# Designing a nanobody against BgtAcSP-30091

The target, BgtAcSP-30091 from Blumeria graminis: MKISLIASIVTGLSFLKPMVAHMVFCGIQEVSMDNVRNVARVQWDIELESVHTHYNGKFPRNIRLDPKYGEGPFRGYPVNTHFAIYEGPASFIFLVVSNKDLSVLKLYYTFAGGYEECPLE

The starting nanobody, numbered sequentially along its chain: QVQLQESGGGLVQAGGSLRLSCAASGTIYRILIAGWYRQAPGKERELVASINADGNTEYADSVKGRFTISRDNAKNTVYLQMNSLKPEDTAVYYCAVRAQESSSSGKNALYWGQGTQVTVSS

Co-folded model of the target and the binder:
């Protein structure tokens, strides 16, 4: 089956719906899942431990997850609330953890000296 | 279960001040993160200010220097001091609180207030 260039353009437009930003609550803030996925993808192009925080934290960093969640390796990287890649050394609220193909994707928020997983829907 | 009670809204002239309160009651152990959202008619809800368990605060650019968020852990209450109010601050303000319940499981959940109207006349 072949679709002409004109038919493909019209057909493509007819099937596209307006994108609705997918937001999830992490802590008390809405976080864009498009941004989360973007950061999760980009971190695999950043040299391990090349981005530093004020507290001797280094990112991306290797993360150990229970094997039941899927195949590793896994990395973690801070997520800004806006579409901008974290560059250090400022504090951050959110951390994404993923494997390279994003078949495993988890989001955490920081609190009181730890992390709490945000449910993704 | 946890309930939130907002108070302190009302009508004020531009340049005036208001202090919003959000008291959490019920089976609450502690507040982990809290904040205030606002929504004006026809506009998207926006986060105005937040405070976490470490006392770190964040503010929307439009309110920096005018609004101050604080918390009283003994009363499980969150405050928003709003100074130098402008007509564009007119909105319904909603308290949002992520809190741990007193249950043995230690689970936390996100709770919302019903909203309090703030109206700033020019």
């Amino acid at each position: 089956m072949k679709i002409s260039l004109i038919a493909s353009i019209v057909t493509g437009l007819s099937f596209l719906k307006p994108m609705v930003a997918h937001m999830v609550f992490c802590g008390i803030q809405e976080v864009s899942m498009d941004n989360v996925r973007n950061v999760a993808r980009v971190q695999w192009d950043i040299e391990l431990e090349s981005v530093h925080t004020h507290y001797n934290g280094k990112f991306p960093r290797n993360i150990r997850l229970d094997p039941k969640y899927g195949e590793g390796p896994f990395r973690g990287y801070p997520v800004n609330t806006h579409f901008a890649i974290y560059e250090g050394p400022a504090s951050f609220i959110f951390l994404v953890v993923s494997n390279k193909d994003l078949s495993v994707l988890k989001l955490y928020y920081t609190f009181a000296g730890g992390y709490e997983e945000c449910p993704l829907e | 279960q946890v309930q939130l009670q907002e108070s302190g809204g009302g009508l004020v002239q531009a340049g005036g001040s208001l202090r919003l309160s959000c008291a959490a009651s019920g089976t609450i152990y502690r507040i982990l993160i809290a904040g205030w959202y606002r929504q004006a008619p026809g506009k998207e809800r926006e986060l105005v200010a937040s405070i976490n368990a470490d006392g770190n605060t964040e503010y929307a650019d439009s309110v920096k220097g005018r609004f101050t968020i604080s918390r009283d852990n003994a009363k499980n209450t969150v405050y928003l001091q709003m100074n130098s109010l402008k007509p564009e601050d007119t909105a319904v303000y909603y308290c949002a609180v992520r809190a741990q319940e007193s249950s043995s499981s230690g689970k936390n959940a996100l709770y919302w207030g019903q909203g309090t109207q703030v109206t700033v006349s020019s």

All structures and binding effects here are computed, so however plausible, they remain predictions.

## The binder's CDR loops

Q: The first mutant swaps the binder's asparagine 56 to glycine in CDR2 and alanine 109 to glycine in CDR3. Neither old residue holds a steady contact with the target. What happens?

A: The mutant is predicted to bind far better and becomes the best design so far. Gly56 grazes the target's Ser91, Phe92 and Ile93, while Gly109 makes no lasting contact. The binder's Ser50 now meets target Ile28 and hydrogen-bonds to Gln29, and its Asn52 bonds to the backbone of target Phe92. Extra room or flexibility may let CDR2 settle closer, but neither swap can be credited alone.

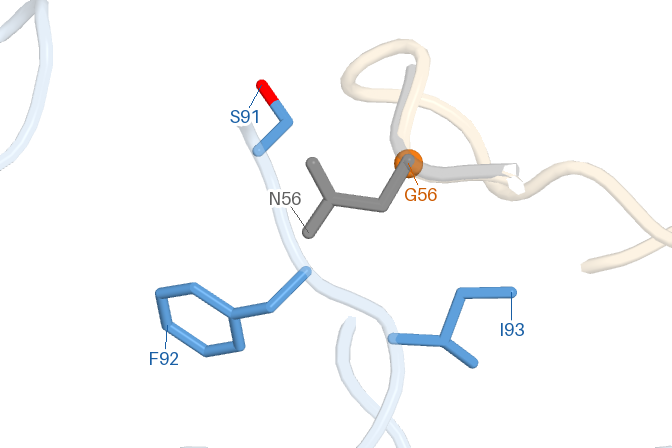
Asparagine 56 to glycine near target Ser91, Phe92 and Ile93, with the old binder overlaid on the new pose; old side chains are gray, new ones orange and target residues blue. In every panel, a dashed line is a polar contact in that particular model; some don't hold up in repeat predictions, and the text doesn't count them.

Q: In CDR3, Arg98 hydrogen-bonds to the backbone of target Gly27 and rests against Gly27 and Tyr109. How does arginine 98 to asparagine fare?

A: It ranks far lower. Asn98 keeps the backbone bond and adds one to target Tyr109, but the packing goes, as do the binder's Ser50 contact with Ile28 and Asp54 bond to Ser91. Arginine's long side chain probably supplies surface that a short amide cannot.

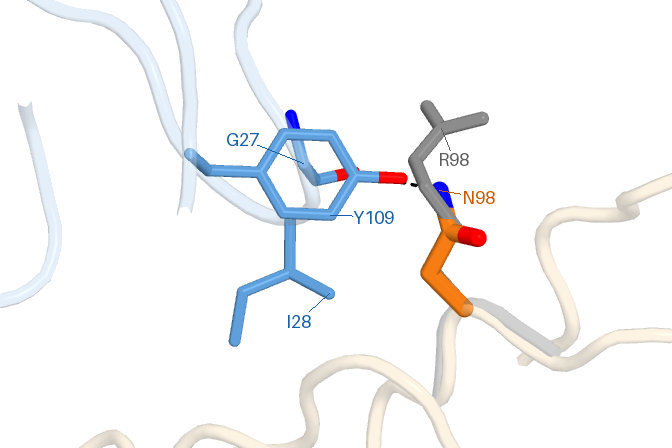
Arginine 98 to asparagine by target Gly27, Ile28 and Tyr109, with the old binder overlaid on the new pose.

Q: Gly35 in CDR1 only brushes the target's Ile28. What does glycine 35 to alanine do?

A: The mutant underperforms in silico by a wide margin. Ala35 and the binder's Ala96 now press on Ile28, but Ser50 loses it, and binder Leu32 and Ile33 leave target Tyr109. Even one methyl group seems to disturb how Ile28 seats.

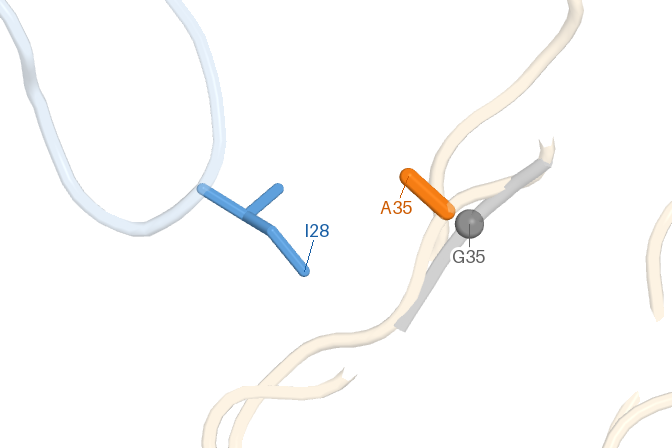
Glycine 35 to alanine beside target Ile28, with the old binder overlaid on the new pose.

Q: Ile33 in CDR1 lies against target Gly27, Ile28, Ile93 and Tyr109, and Arg98 holds Gly27 and Tyr109. What follows from isoleucine 33 to valine together with arginine 98 to glycine?

A: The pair ranks far worse, and the complex cannot be modelled reliably. Both swaps remove bulk from the same patch, which may leave it underfilled, though their effects cannot be separated.

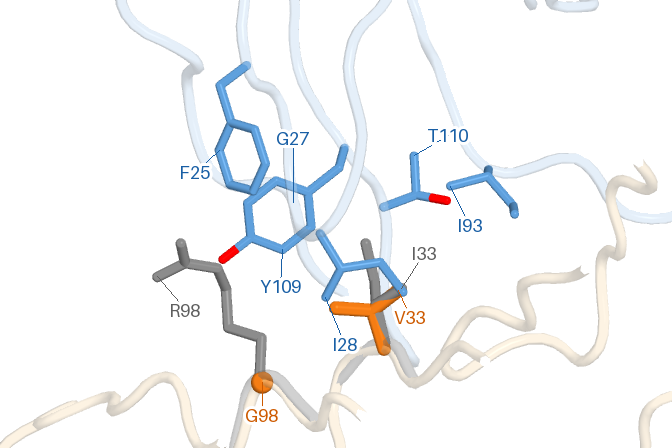
Isoleucine 33 to valine and arginine 98 to glycine, overlaid on the earlier pose near target Gly27, Ile28, Ile93 and Tyr109.

Q: Asp54 in CDR2 makes a backbone hydrogen bond to target Ser91 and leans on Ala112. What about aspartate 54 to glycine?

A: Predicted binding is worse. Gly54 only skims the target's Ser91, Phe111 and Ala112. Glycine still has the backbone atoms for that bond, so aspartate may help by steadying the loop as well as by touching Ala112.

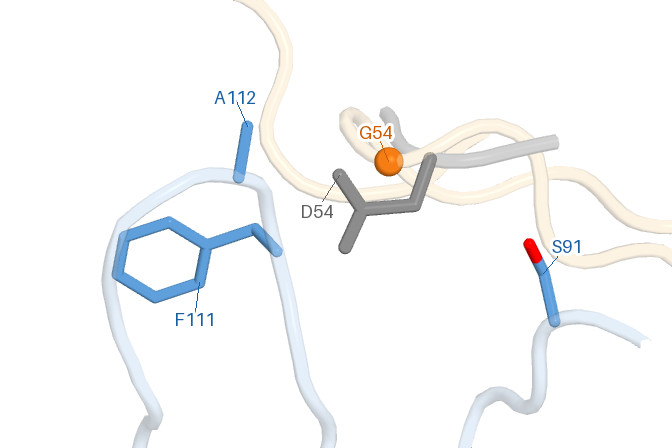
Aspartate 54 to glycine near target Ser91, Phe111 and Ala112.

Q: Gly56 grazes target Ser91, Phe92 and Ile93, while Leu110 in CDR3 sits against target Phe25 and Ile28. How do glycine 56 to alanine and leucine 110 to tryptophan fare together?

A: They rank far lower, with no dependable placement on the target. Both add bulk at the interface, so either or both could be crowding it.

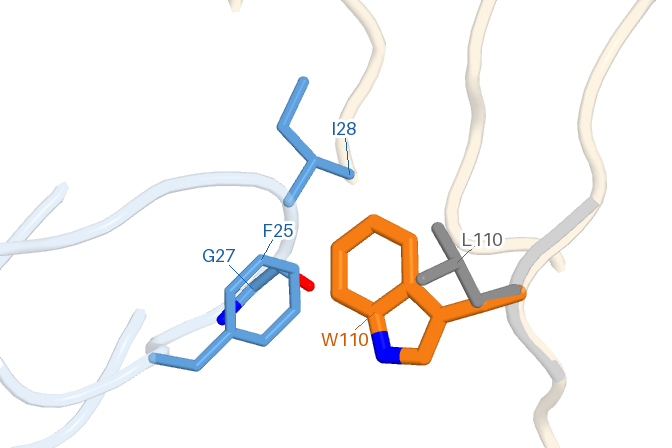
Leucine 110 to tryptophan, overlaid on the earlier pose near target Phe25, Gly27 and Ile28.

## The surface around the target's Ile28 and Ser91

Q: The binder's Ile33 nestles among target Gly27, Ile28, Ile93 and Tyr109. What does isoleucine 33 to phenylalanine bring?

A: This mutant is predicted to bind far worse, and its position on the target is uncertain. The site is largely hydrophobic, but a rigid ring is probably the wrong size and shape for it.

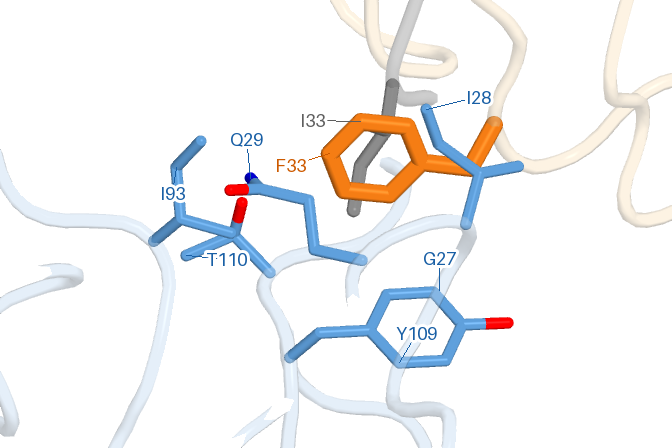
Isoleucine 33 to phenylalanine among target Gly27, Ile28, Ile93 and Tyr109.

Q: With Ile33 in those same contacts, what about isoleucine 33 to methionine?

A: It also ranks far worse. Met33 keeps those neighbors and reaches target Gln29, yet the binder's Asn52 loses its bonds to the target's Phe92 and Thr110 backbone, and Asp54 its bond to Ser91. The longer chain may nudge CDR2 away, suggesting that isoleucine's compact, branched shape matters.

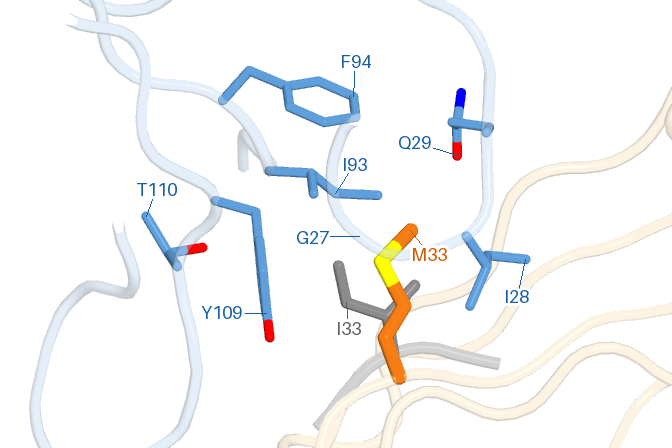
Isoleucine 33 to methionine among target Gly27, Ile28, Gln29, Ile93 and Tyr109.

Q: Gly55 in CDR2 has only a glancing contact with target Ser91. What does glycine 55 to serine do?

A: It ranks about the same and is not carried forward. Ser55 touches Ser91 just as lightly, so there appears to be room for a small side chain but little for it to do.

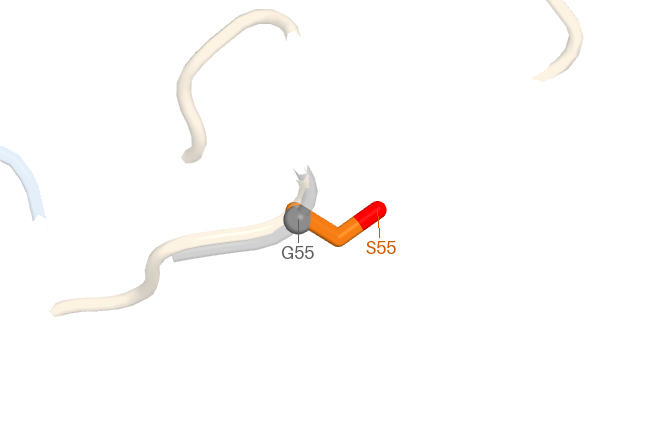
Glycine 55 to serine, with no target residue close enough to draw.

Q: Ser50 in CDR2 touches target Ile28 and hydrogen-bonds to Gln29. How does serine 50 to asparagine compare?

A: It underperforms heavily in silico. Asn50 keeps both contacts and adds target Ile93, while the binder's Asp54 trades its bond to Ser91 for one to the backbone of target Gly113. The larger side chain may shift the loop, a cost that an added contact does not repay.

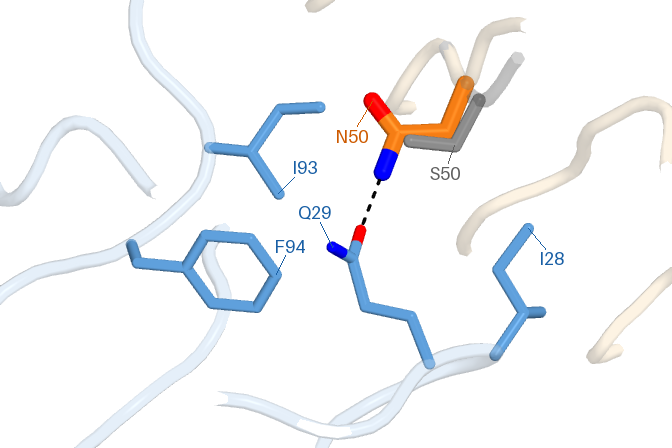
Serine 50 to asparagine beside target Ile28, Gln29 and Ile93.

Q: Ala34 in CDR1 lightly touches target Ile28. What comes of alanine 34 to lysine?

A: The mutant ranks far lower, and no trustworthy complex emerges. A long, charged side chain probably fits poorly beside hydrophobic Ile28, or disturbs the nanobody's own packing.

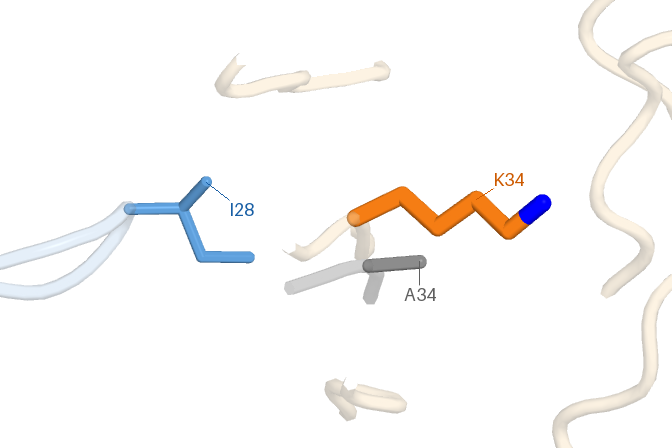
Alanine 34 to lysine near target Ile28.

Q: Ser50 meets target Ile28 and Gln29, and Gly55 brushes Ser91. What happens with serine 50 to leucine plus glycine 55 to serine?

A: Predicted binding is far worse, with no reliable docking. Since Ser55 alone makes little difference, Leu50 is the likelier cause. Like asparagine it is larger than serine, and its side chain cannot hydrogen-bond to Gln29.

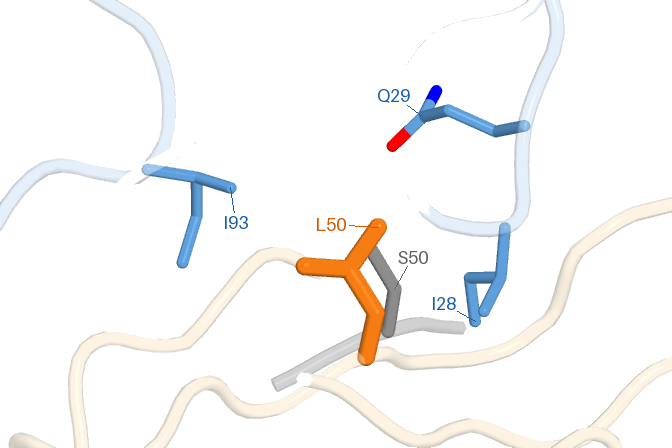
Serine 50 to leucine beside target Ile28, Gln29 and Ile93.

## The target's His82 and its stretch from Tyr109 to Glu116

Q: Tyr59 in CDR2 makes a backbone hydrogen bond to target His82. How does tyrosine 59 to asparagine fare?

A: It ranks worse. Asn59 has no steady contact, and the binder's Asp54 loses its bond to target Ser91. The ring may act indirectly, holding the binder's backbone where it can reach His82.

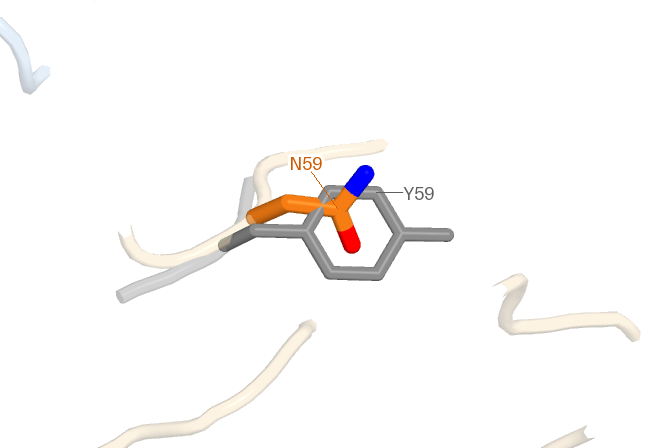
Tyrosine 59 to asparagine, with no target residue close enough to draw.

Q: Leu32 in CDR1 rests against target Tyr109 and Phe111. What does leucine 32 to lysine do?

A: It outperforms the best design so far in silico and takes its place. Lys32 still lies against both rings and adds a salt bridge to target Glu116. Its hydrocarbon stem apparently does leucine's job while its charged tip reaches the acid.

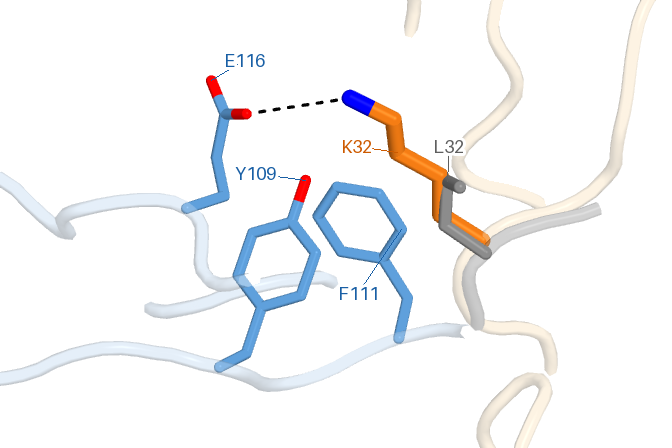
Leucine 32 to lysine beside target Tyr109, Phe111 and Glu116.

Q: Ala53 in CDR2 sits against target Phe111 and Ala112. What about alanine 53 to serine?

A: The mutant is predicted to bind better and becomes the best design so far. Ser53 gives up that packing and hydrogen-bonds to the backbone of Ala112. The binder's Arg30 gains a bond to that backbone too, while Asp54 loses one. A small hydroxyl group seems well suited to this exposed stretch of target backbone.

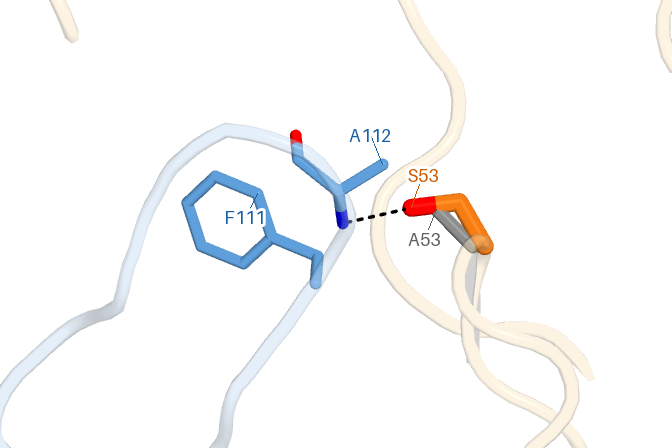
Alanine 53 to serine beside target Phe111 and Ala112.

## The binder's CDR3

Q: With Lys32 and Ser53 in place, Arg98 bonds to the backbone of target Gly27 and lies against Tyr109. How does arginine 98 to asparagine fare in this setting?

A: Again it ranks far lower. Asn98 keeps the Gly27 bond but loses Tyr109. The binder's Lys32 and Asp54 gain bonds to target Tyr109 and Ala112 respectively, while Arg30 loses its bond to Ala112 and Asp54 its bond to Ser91. Arginine's reach again looks important.

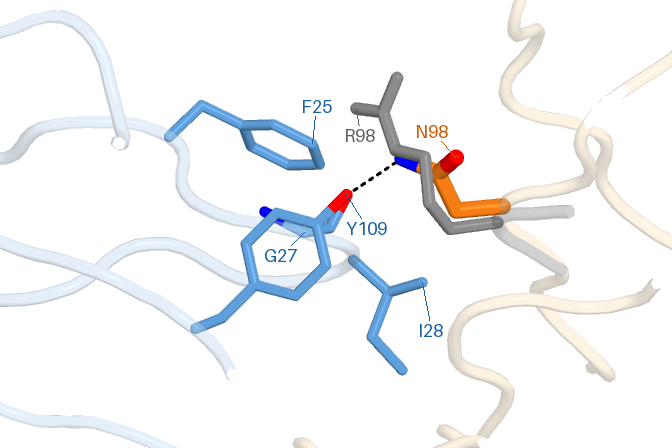
Arginine 98 to asparagine near target Phe25, Gly27, Ile28 and Tyr109.

Q: Arg98 holds target Gly27 and Tyr109, whereas the binder's Gln100 has no lasting contact. What follows from arginine 98 to asparagine with glutamine 100 to threonine?

A: The pair ranks far worse and cannot be placed on the target with confidence. Asn98 alone already carries a large penalty, and Thr100 does not rescue it.

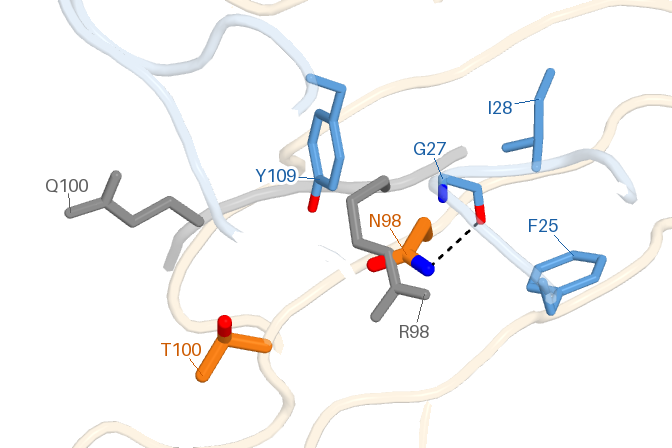
Arginine 98 to asparagine and glutamine 100 to threonine, with target Phe25, Gly27, Ile28 and Tyr109.

Q: Glu101 in CDR3 makes no steady contact with the target. What does glutamate 101 to threonine do?

A: The ranking is essentially unchanged, and the swap is not kept. Thr101 also stays clear of the target, which probably explains the indifference.

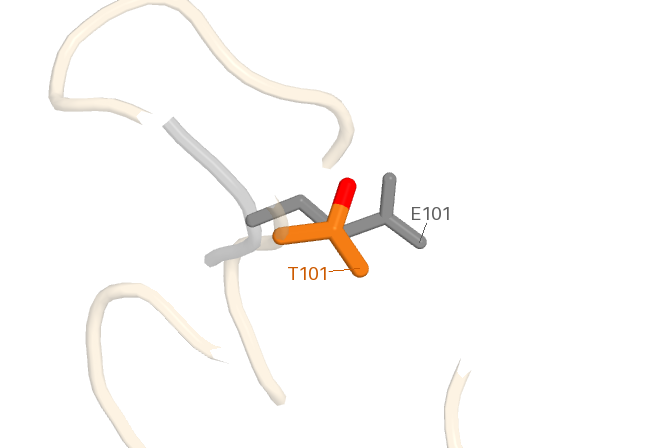
Glutamate 101 to threonine, with no target residue close enough to draw.

## The whole interface

The best design overall carries Lys32, Ser53, Gly56 and Gly109. It ranks far better than the start, and its interface is predicted with confidence.

Its sequence: QVQLQESGGGLVQAGGSLRLSCAASGTIYRIKIAGWYRQAPGKERELVASINSDGGTEYADSVKGRFTISRDNAKNTVYLQMNSLKPEDTAVYYCAVRAQESSSSGKNGLYWGQGTQVTVSS

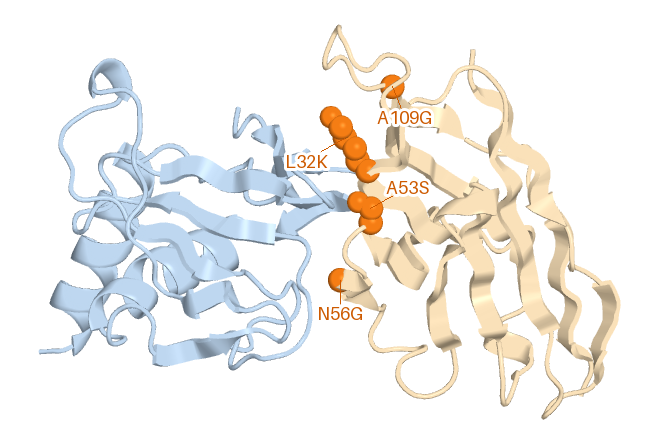
The final complex, with the target pale blue, the binder pale orange and the side chains that differ from the start as orange spheres.

The predictions favor a close fit around the target's Gly27, Ile28 and Tyr109. On the binder, that means branched, hydrophobic Ile33, long Arg98 and small residues nearby: Ala34, Gly35 and Ser50, which also bonds to target Gln29. Leu110 covers target Phe25 and Ile28, though it is only varied as part of a pair.

Along the target's Tyr109 to Glu116, they favor side chains that match the local chemistry: Lys32 to cover the rings and pair with the acid, and Ser53 to bond to the Ala112 backbone. Asp54 and Tyr59 are worth keeping for their backbone bonds to target Ser91 and His82, and the glycines at binder positions 56 and 109 are favored as a pair. The binder's Arg30, Tyr37, Leu47, Asn52 and Glu58 also contribute modelled contacts but are never swapped, while positions 55 and 101 tolerate the changes tried.

The predictions argue against adding bulk around target Ile28, reshaping the binder's Ile33 or shortening its Arg98. They also warn against judging a swap by its own new contacts, since several mutants that gain one lose others in CDR2 and rank far lower.